A minibinder for TrmO, mutation by mutation

A tyrosine sits on one loop of TrmO, its broad aromatic ring just two places along the chain from a negatively charged aspartate. It belongs to a site that mixes oily and charged side chains across several loops and helices. The target here was this protein, the tRNA (N6-threonylcarbamoyladenosine(37)-N6)-methyltransferase from Sulfolobaceae, or possibly one domain of it. All structures and outcomes below came from computer prediction, and real binding may differ.

Target sequence: MELRPIGVVIGPSEDEVNKNMWKGGVKGIIKIYEEFKEGLLGIENFSHIILVSWLHKITEDQRKILIVKPLRMTNLGFKLNELPALGVFALHSPIRPNPIGITIVKLIERKDNLLYVEGLDLYDGTPILDIKGYYPYDLKDVKIPKWLEKSHRIY

Starting binder: GEAERRRRVEAFLDRLEREADALEIDDPEELADWLSDRLNEFMKDADPDEVNAVHAALRRLADTSDAPRFRAGLRYLQSIGGFVLADYYRFR

The two are predicted to dock like this:
């Protein structure tokens, strides 16, 4: 099974992404390749879209890791043996067998095969695998782990 | 600038390697704890470019360093999700 990129991030320098990631991301452009452009028909009717990306800077060794620890807690004086281990599938960690990113962005404007977006947290040159219009699900009885309710940034 | 940043990172990594290998510790987890403390101290005042440079170098040194204790500690940190690029880590 092979996945082919349908487009690529054109946009902010690494400096801009780093500076603004704490402020809800940055503006950027998603370029859809000409052979897939017809698939954008109607995408402008969405205020928000889902980007499915390939996090291409994750290394082959990192792709083999299935269990991680919240290493940021060592800044608070915790020792490694005190840190809870979690499987990568319970997390949104970029460390995983298939480093796929899921990013929801505001669609500002479409110009042909170019999508101008806001809330981007991906590097320039990041491959885009797929795009979907965002709509909220009406889900009931949703439960999530307590650590996610407090803060999901410790991992 | 960039030249000063590179020098600061290289000096830190050289010192880290020497000090880790001089430890009387053989347990990879204890070595990783020691490394983690030194990394946290360096990262306190590091900009994102320095963080990325250190993490990239540590990933390489986990395979290439001739200092066995340094390498063992690095491999342990790597095995539990260490050394992610700052941008990816901060997004999640």

The binder was a helical protein of 92 residues. In each round, a script made mutations in the baseline, meaning the best design so far, and the variant was compared with it.

Round one combined R59F and I80S. The binder's Arg59, in helix 3, only grazed the target's Thr59 and Gln62. Its Ile80, in helix 4, lay against the target's Lys69 and Leu71 and shared a backbone hydrogen bond with that lysine. From what the model said, the pair likely diminished binding, and it was dropped. The variant had no reliable pose. Serine may have been too small and polar to replace isoleucine, but the phenylalanine could also have been responsible.

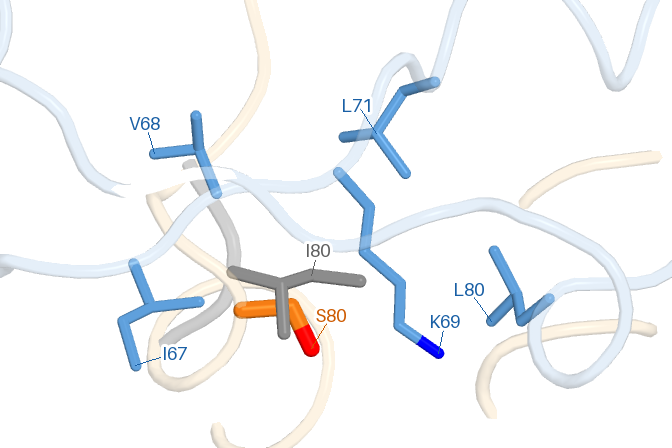
I80S overlaid on the baseline pose near Lys69, Leu71 and Leu80, with the old side chain gray, the new one orange and target residues blue. In every panel, a dashed line is a polar contact in that particular model; some don't hold up in repeat predictions, and the text doesn't count them.

Round two tried E29A in helix 2, where the binder's glutamate brushed the target's Lys69, Leu80 and Asn81. With alanine in place, the binder was predicted to underperform the baseline, so Glu29 stayed. The model could not place the variant with confidence. Light as the old contacts were, a negative charge near Lys69 may have helped to position this helix.

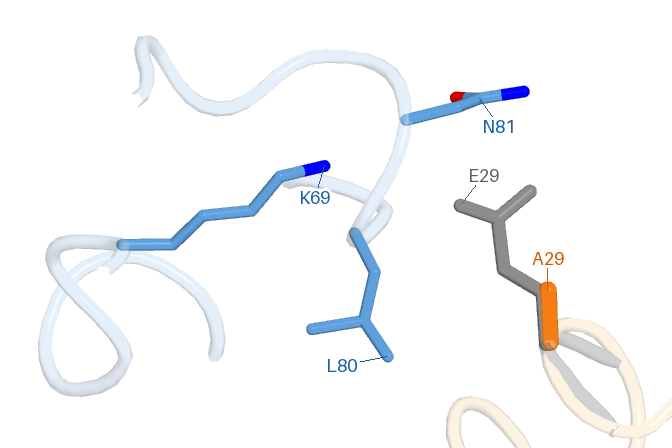
E29A overlaid on the baseline pose, with the target's Lys69, Leu80 and Asn81.

One turn along the helix, round three made D33E. The binder's Asp33 rested on the target's Lys79 and Leu80 and hydrogen-bonded to the leucine's backbone. Predicted binding suffered, and the mutation was discarded. No dependable pose emerged. Glutamate keeps the charge but adds a carbon, which suggested that the hydrogen bond needed the shorter reach of aspartate.

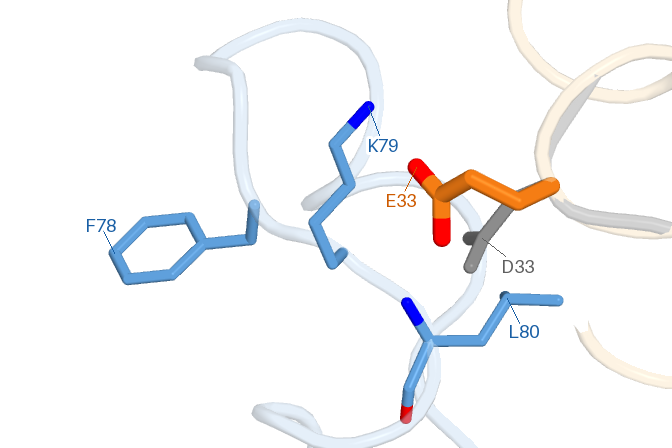
D33E overlaid on the baseline pose, with the target's Phe78, Lys79 and Leu80.

Round four brought P48V to helix 3, where the binder's proline touched the target's Asn18. When valine was introduced, the modelled complex was about as tight as before, and the baseline stood. Val48 leaned on the target's Glu14 instead. Elsewhere, the binder's Ile80 picked up the target's Val68, and its Asp63 no longer sat close to the like-charged Asp61 of the target. One small nonpolar side chain had apparently served as well as another.

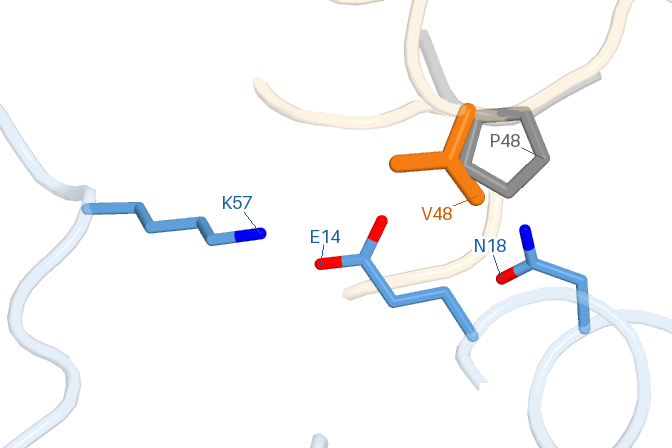
P48V with the old binder overlaid on the new pose, near the target's Glu14, Asn18 and Lys57.

Round five paired I80W with D87G. The binder's Ile80 lay on the target's Lys69 and Leu71, while its Asp87, in helix 5, touched the target's Tyr123, the loop tyrosine. Carrying both mutations, the binder was expected to bind less readily, and neither was kept. Its placement was uncertain. Tryptophan might have crowded the space, or glycine might have loosened the helix, and the round could not separate these effects.

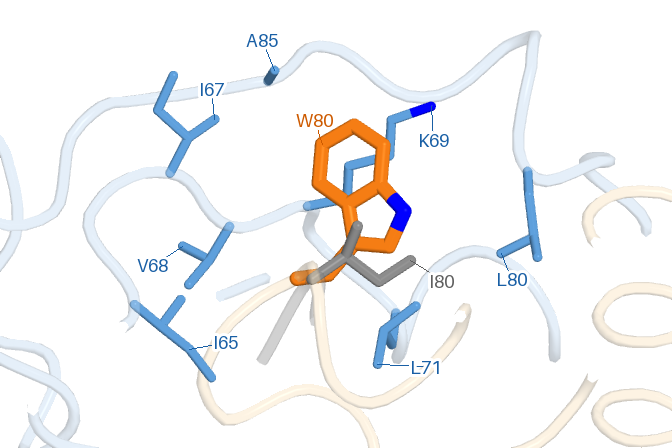
I80W overlaid on the baseline pose, with target residues including Val68, Lys69, Leu71 and Leu80.

Round six changed two neighbours, with R90M and F91I. The binder's Arg90, in helix 5, lay against the target's Met21 and Trp22, and Phe91, in the tail beyond, touched the target's Asp121. Under these mutations the computed interface became stronger, and the variant became the baseline.

Met90 nestled among the target's Asn20, Met21, Gly24, Val26, Asp121, Leu122 and Tyr123, and its backbone hydrogen-bonded to the target's Arg153. Ile91 moved onto the target's Leu55. The binder's Asp87 gained a salt bridge with the target's Lys57, while its Tyr88 left Tyr123 and gained a hydrogen bond to the backbone of Leu55. A flexible, uncharged methionine plausibly suited this partly oily patch better than arginine, though the credit belonged to the pair.

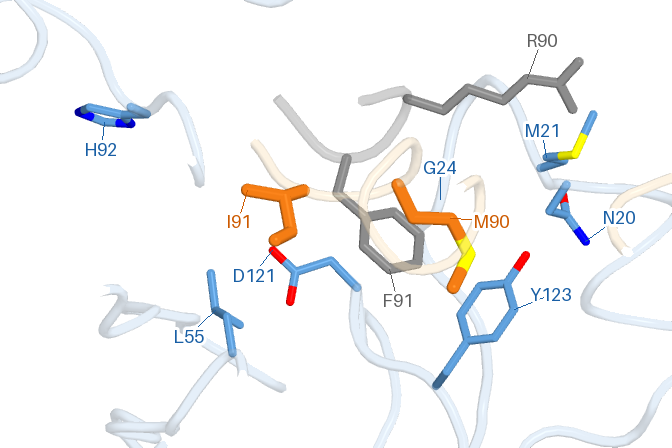
R90M and F91I, with target residues including Met21, Leu55, Asp121 and Tyr123.

Round seven combined G82F and D87N. The binder's Gly82, in the loop after helix 4, made glancing contact with the target's Gln62 and Leu71. Its Asp87 touched the target's Tyr123 and formed the salt bridge with Lys57. The model indicated that the pair likely diminished binding by a wide margin, and it was set aside. There was no trustworthy pose. Asparagine cannot form a salt bridge, and phenylalanine cannot adopt all the backbone angles open to glycine, so either could have mattered.

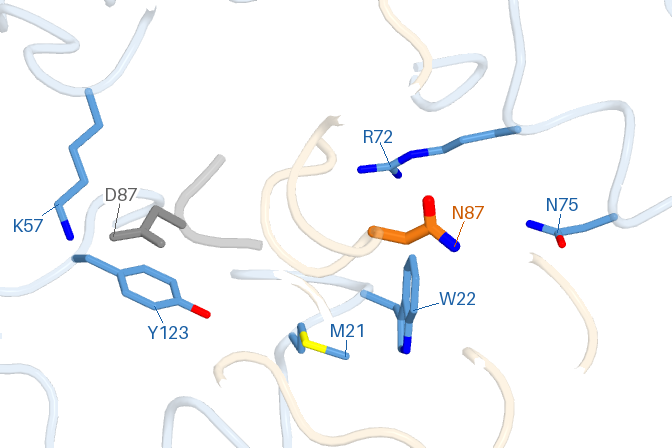
D87N overlaid on the baseline pose, with target residues including Lys57, Arg72 and Tyr123.

Round eight tested I91E, at the tail position that rested on the target's Leu55. With glutamate in place, the binder appeared in the model to fall far short of the baseline, so Ile91 remained. The prediction settled on no clear arrangement. Both phenylalanine and isoleucine had been accommodated here, so a negative charge near a leucine was a plausible source of trouble.

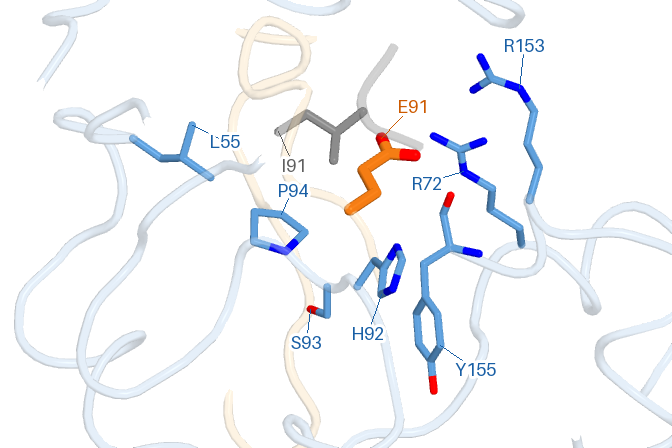
I91E overlaid on the baseline pose, with target residues including Leu55, His92, Pro94 and Arg153.

Round nine joined H55F to M90R. The binder's His55, in helix 3, had no lasting contact with the target, whereas its Met90 filled the patch around the target's Met21, Leu122 and Tyr123. Predicted binding suffered badly, and the baseline held. The variant could not be placed reliably. Restoring arginine presumably gave up the methionine's packing, but the phenylalanine might also have disturbed the binder's own fold.

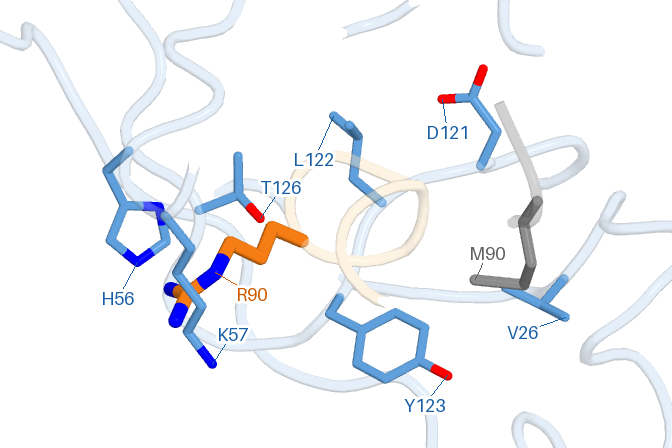
M90R overlaid on the baseline pose, with target residues including Val26, Asp121, Leu122 and Tyr123.

Round ten made D33S and I80M. By now the binder's Asp33 had a salt bridge with the target's Lys79 as well as its hydrogen bond to Leu80. The binder's Ile80 touched the target's Lys69, Leu71 and Leu80. When both mutations were introduced, the modelled complex was much weaker, and they were abandoned. No confident structure came out. Serine lacks aspartate's charge and methionine lacks isoleucine's compact, branched shape, but the cost could not be assigned to either.

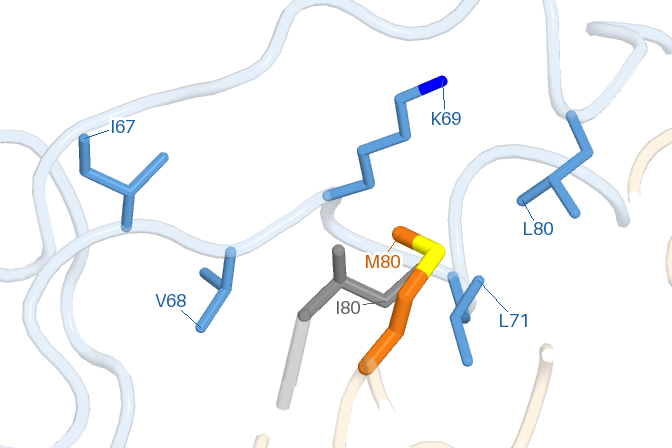
I80M, with target residues including Lys69, Leu71 and Leu80.

Round eleven tried V84A in the loop before helix 5, where the binder's valine met the target's Ile95. With alanine there, the binder was expected to bind far less readily, and the valine was retained. The pose was no longer dependable. Alanine probably fell short of Ile95, suggesting that this small hydrophobic contact did much to anchor the loop.

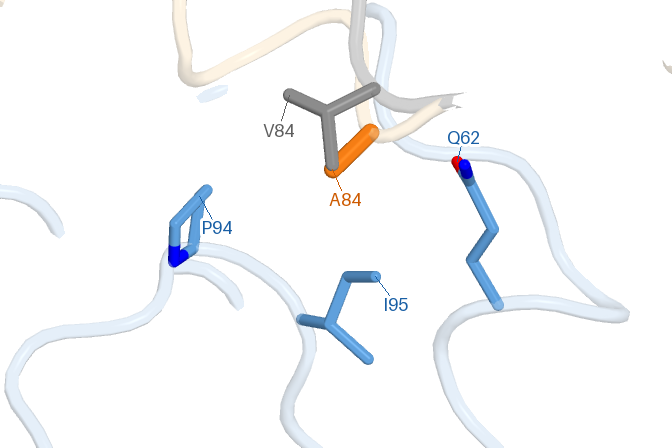
V84A, with the target's Gln62, Pro94 and Ile95.

Round twelve made Y76M in helix 4, where the binder's tyrosine lay against the target's Leu80. Under this mutation the computed interface became far weaker, so Tyr76 stayed. The model found no convincing placement. Methionine is also hydrophobic, so the flat, rigid ring may have been what counted, either against the leucine or within the binder itself.

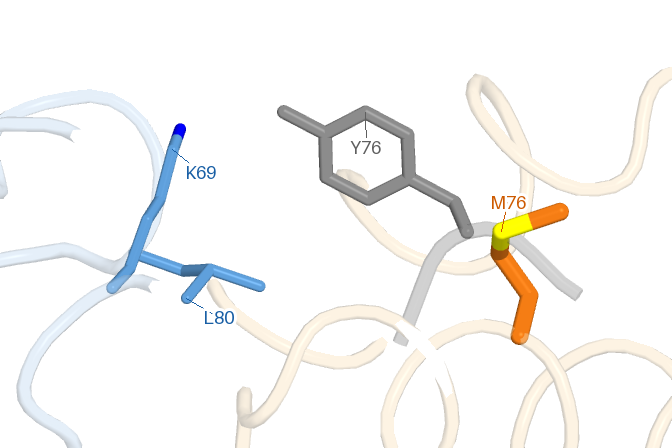
Y76M, with the target's Lys69 and Leu80.

Round thirteen introduced P48R. In this baseline, the binder's Pro48 touched the target's Asn18 and Met21. From what the model said, arginine likely enhanced binding, and it was carried forward. Arg48 formed a salt bridge with the target's Glu14 and lay against Tyr123. The binder's Met90 gained the target's Val17, while its Asp87 lost Tyr123 and its Tyr89 lost Met21 and Trp22. Valine had reached Glu14 without benefit, albeit in an earlier baseline, so arginine's positive charge and length were the likely advantages.

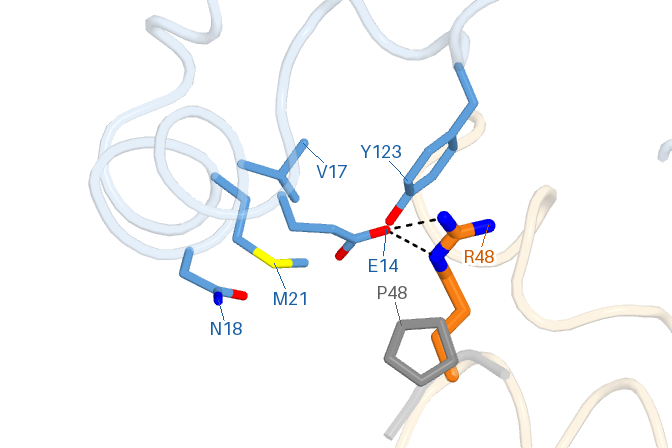
P48R, with the target's Glu14, Val17, Asn18, Met21 and Tyr123.

Round fourteen tried L85A, at a loop position where the binder's leucine rested on the target's Lys57. With alanine in place, the binder was predicted to outbind the baseline, and it took over that role. Ala85 still touched Lys57. The backbone of the binder's Phe83 gained a hydrogen bond to the target's Gln62, while its Ile91 lost contact with Leu55. The smaller side chain may have let the loop settle more comfortably against the target.

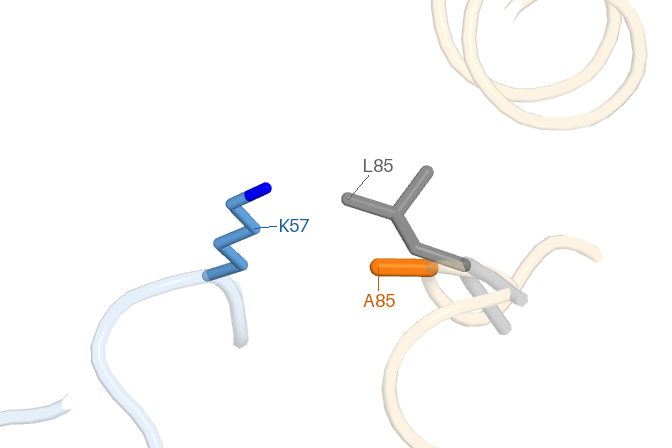
L85A, with the target's Lys57.

Round fifteen combined I80R and A85L. The binder's Ile80 still lay on the target's Lys69 and Leu71, and its Ala85 touched Lys57. Predicted binding suffered greatly, and both mutations were rejected. The variant had no credible pose. Restoring leucine presumably undid the previous gain, but earlier baselines had tolerated it, so suspicion fell mainly on placing a positive arginine beside Lys69.

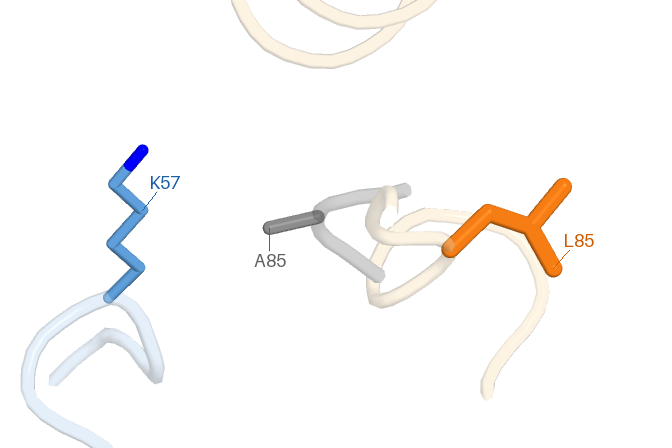
A85L overlaid on the baseline pose, with the target's Lys57.

The best design overall was the one from round fourteen, carrying P48R, L85A, R90M and F91I. It was predicted to bind far better than the starting design, with a confidently modelled interface.

Final binder: GEAERRRRVEAFLDRLEREADALEIDDPEELADWLSDRLNEFMKDADRDEVNAVHAALRRLADTSDAPRFRAGLRYLQSIGGFVAADYYMIR

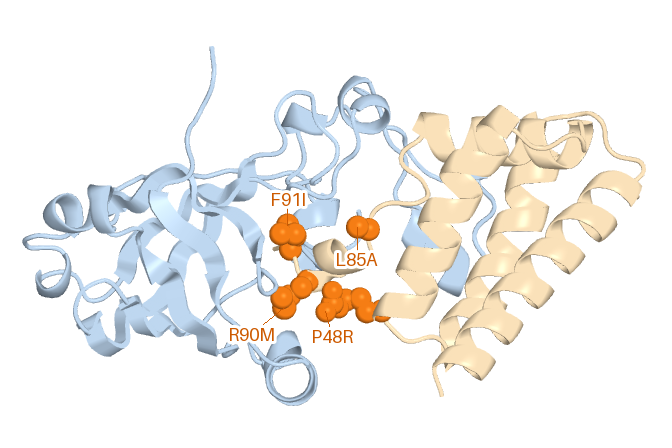
The whole final complex, with the target pale blue, the binder pale orange and the side chains that differ from the start as orange spheres.

Around the target's Lys69, Lys79 and Leu80, the predictions favored an acidic side chain at binder position 29, a short aspartate at 33 and an aromatic ring at 76. Glu29 formed a salt bridge with Lys69 in the final model. Isoleucine looked the safest choice at binder position 80, although it was never changed alone. In the binder's loop, the predictions favored valine at 84 to reach the target's Ile95 and a small alanine at 85 beside Lys57.

Around the target's Tyr123, they favored arginine at binder position 48, pairing with Glu14, and methionine at 90 together with isoleucine at 91. The binder's Asp87 paired with the target's Lys57, though its worth was never isolated. Its Tyr88, which hydrogen-bonded to the target backbone from Leu55 to Lys57, and its Asn40, which bonded to the target's Thr74 and Asn75, also supported the modelled interface but went untested. The changes to avoid, by these predictions, were removing the acid at binder position 29, lengthening it at 33, swapping the ring at 76 for methionine, trimming 84 to alanine and putting a negative charge at 91.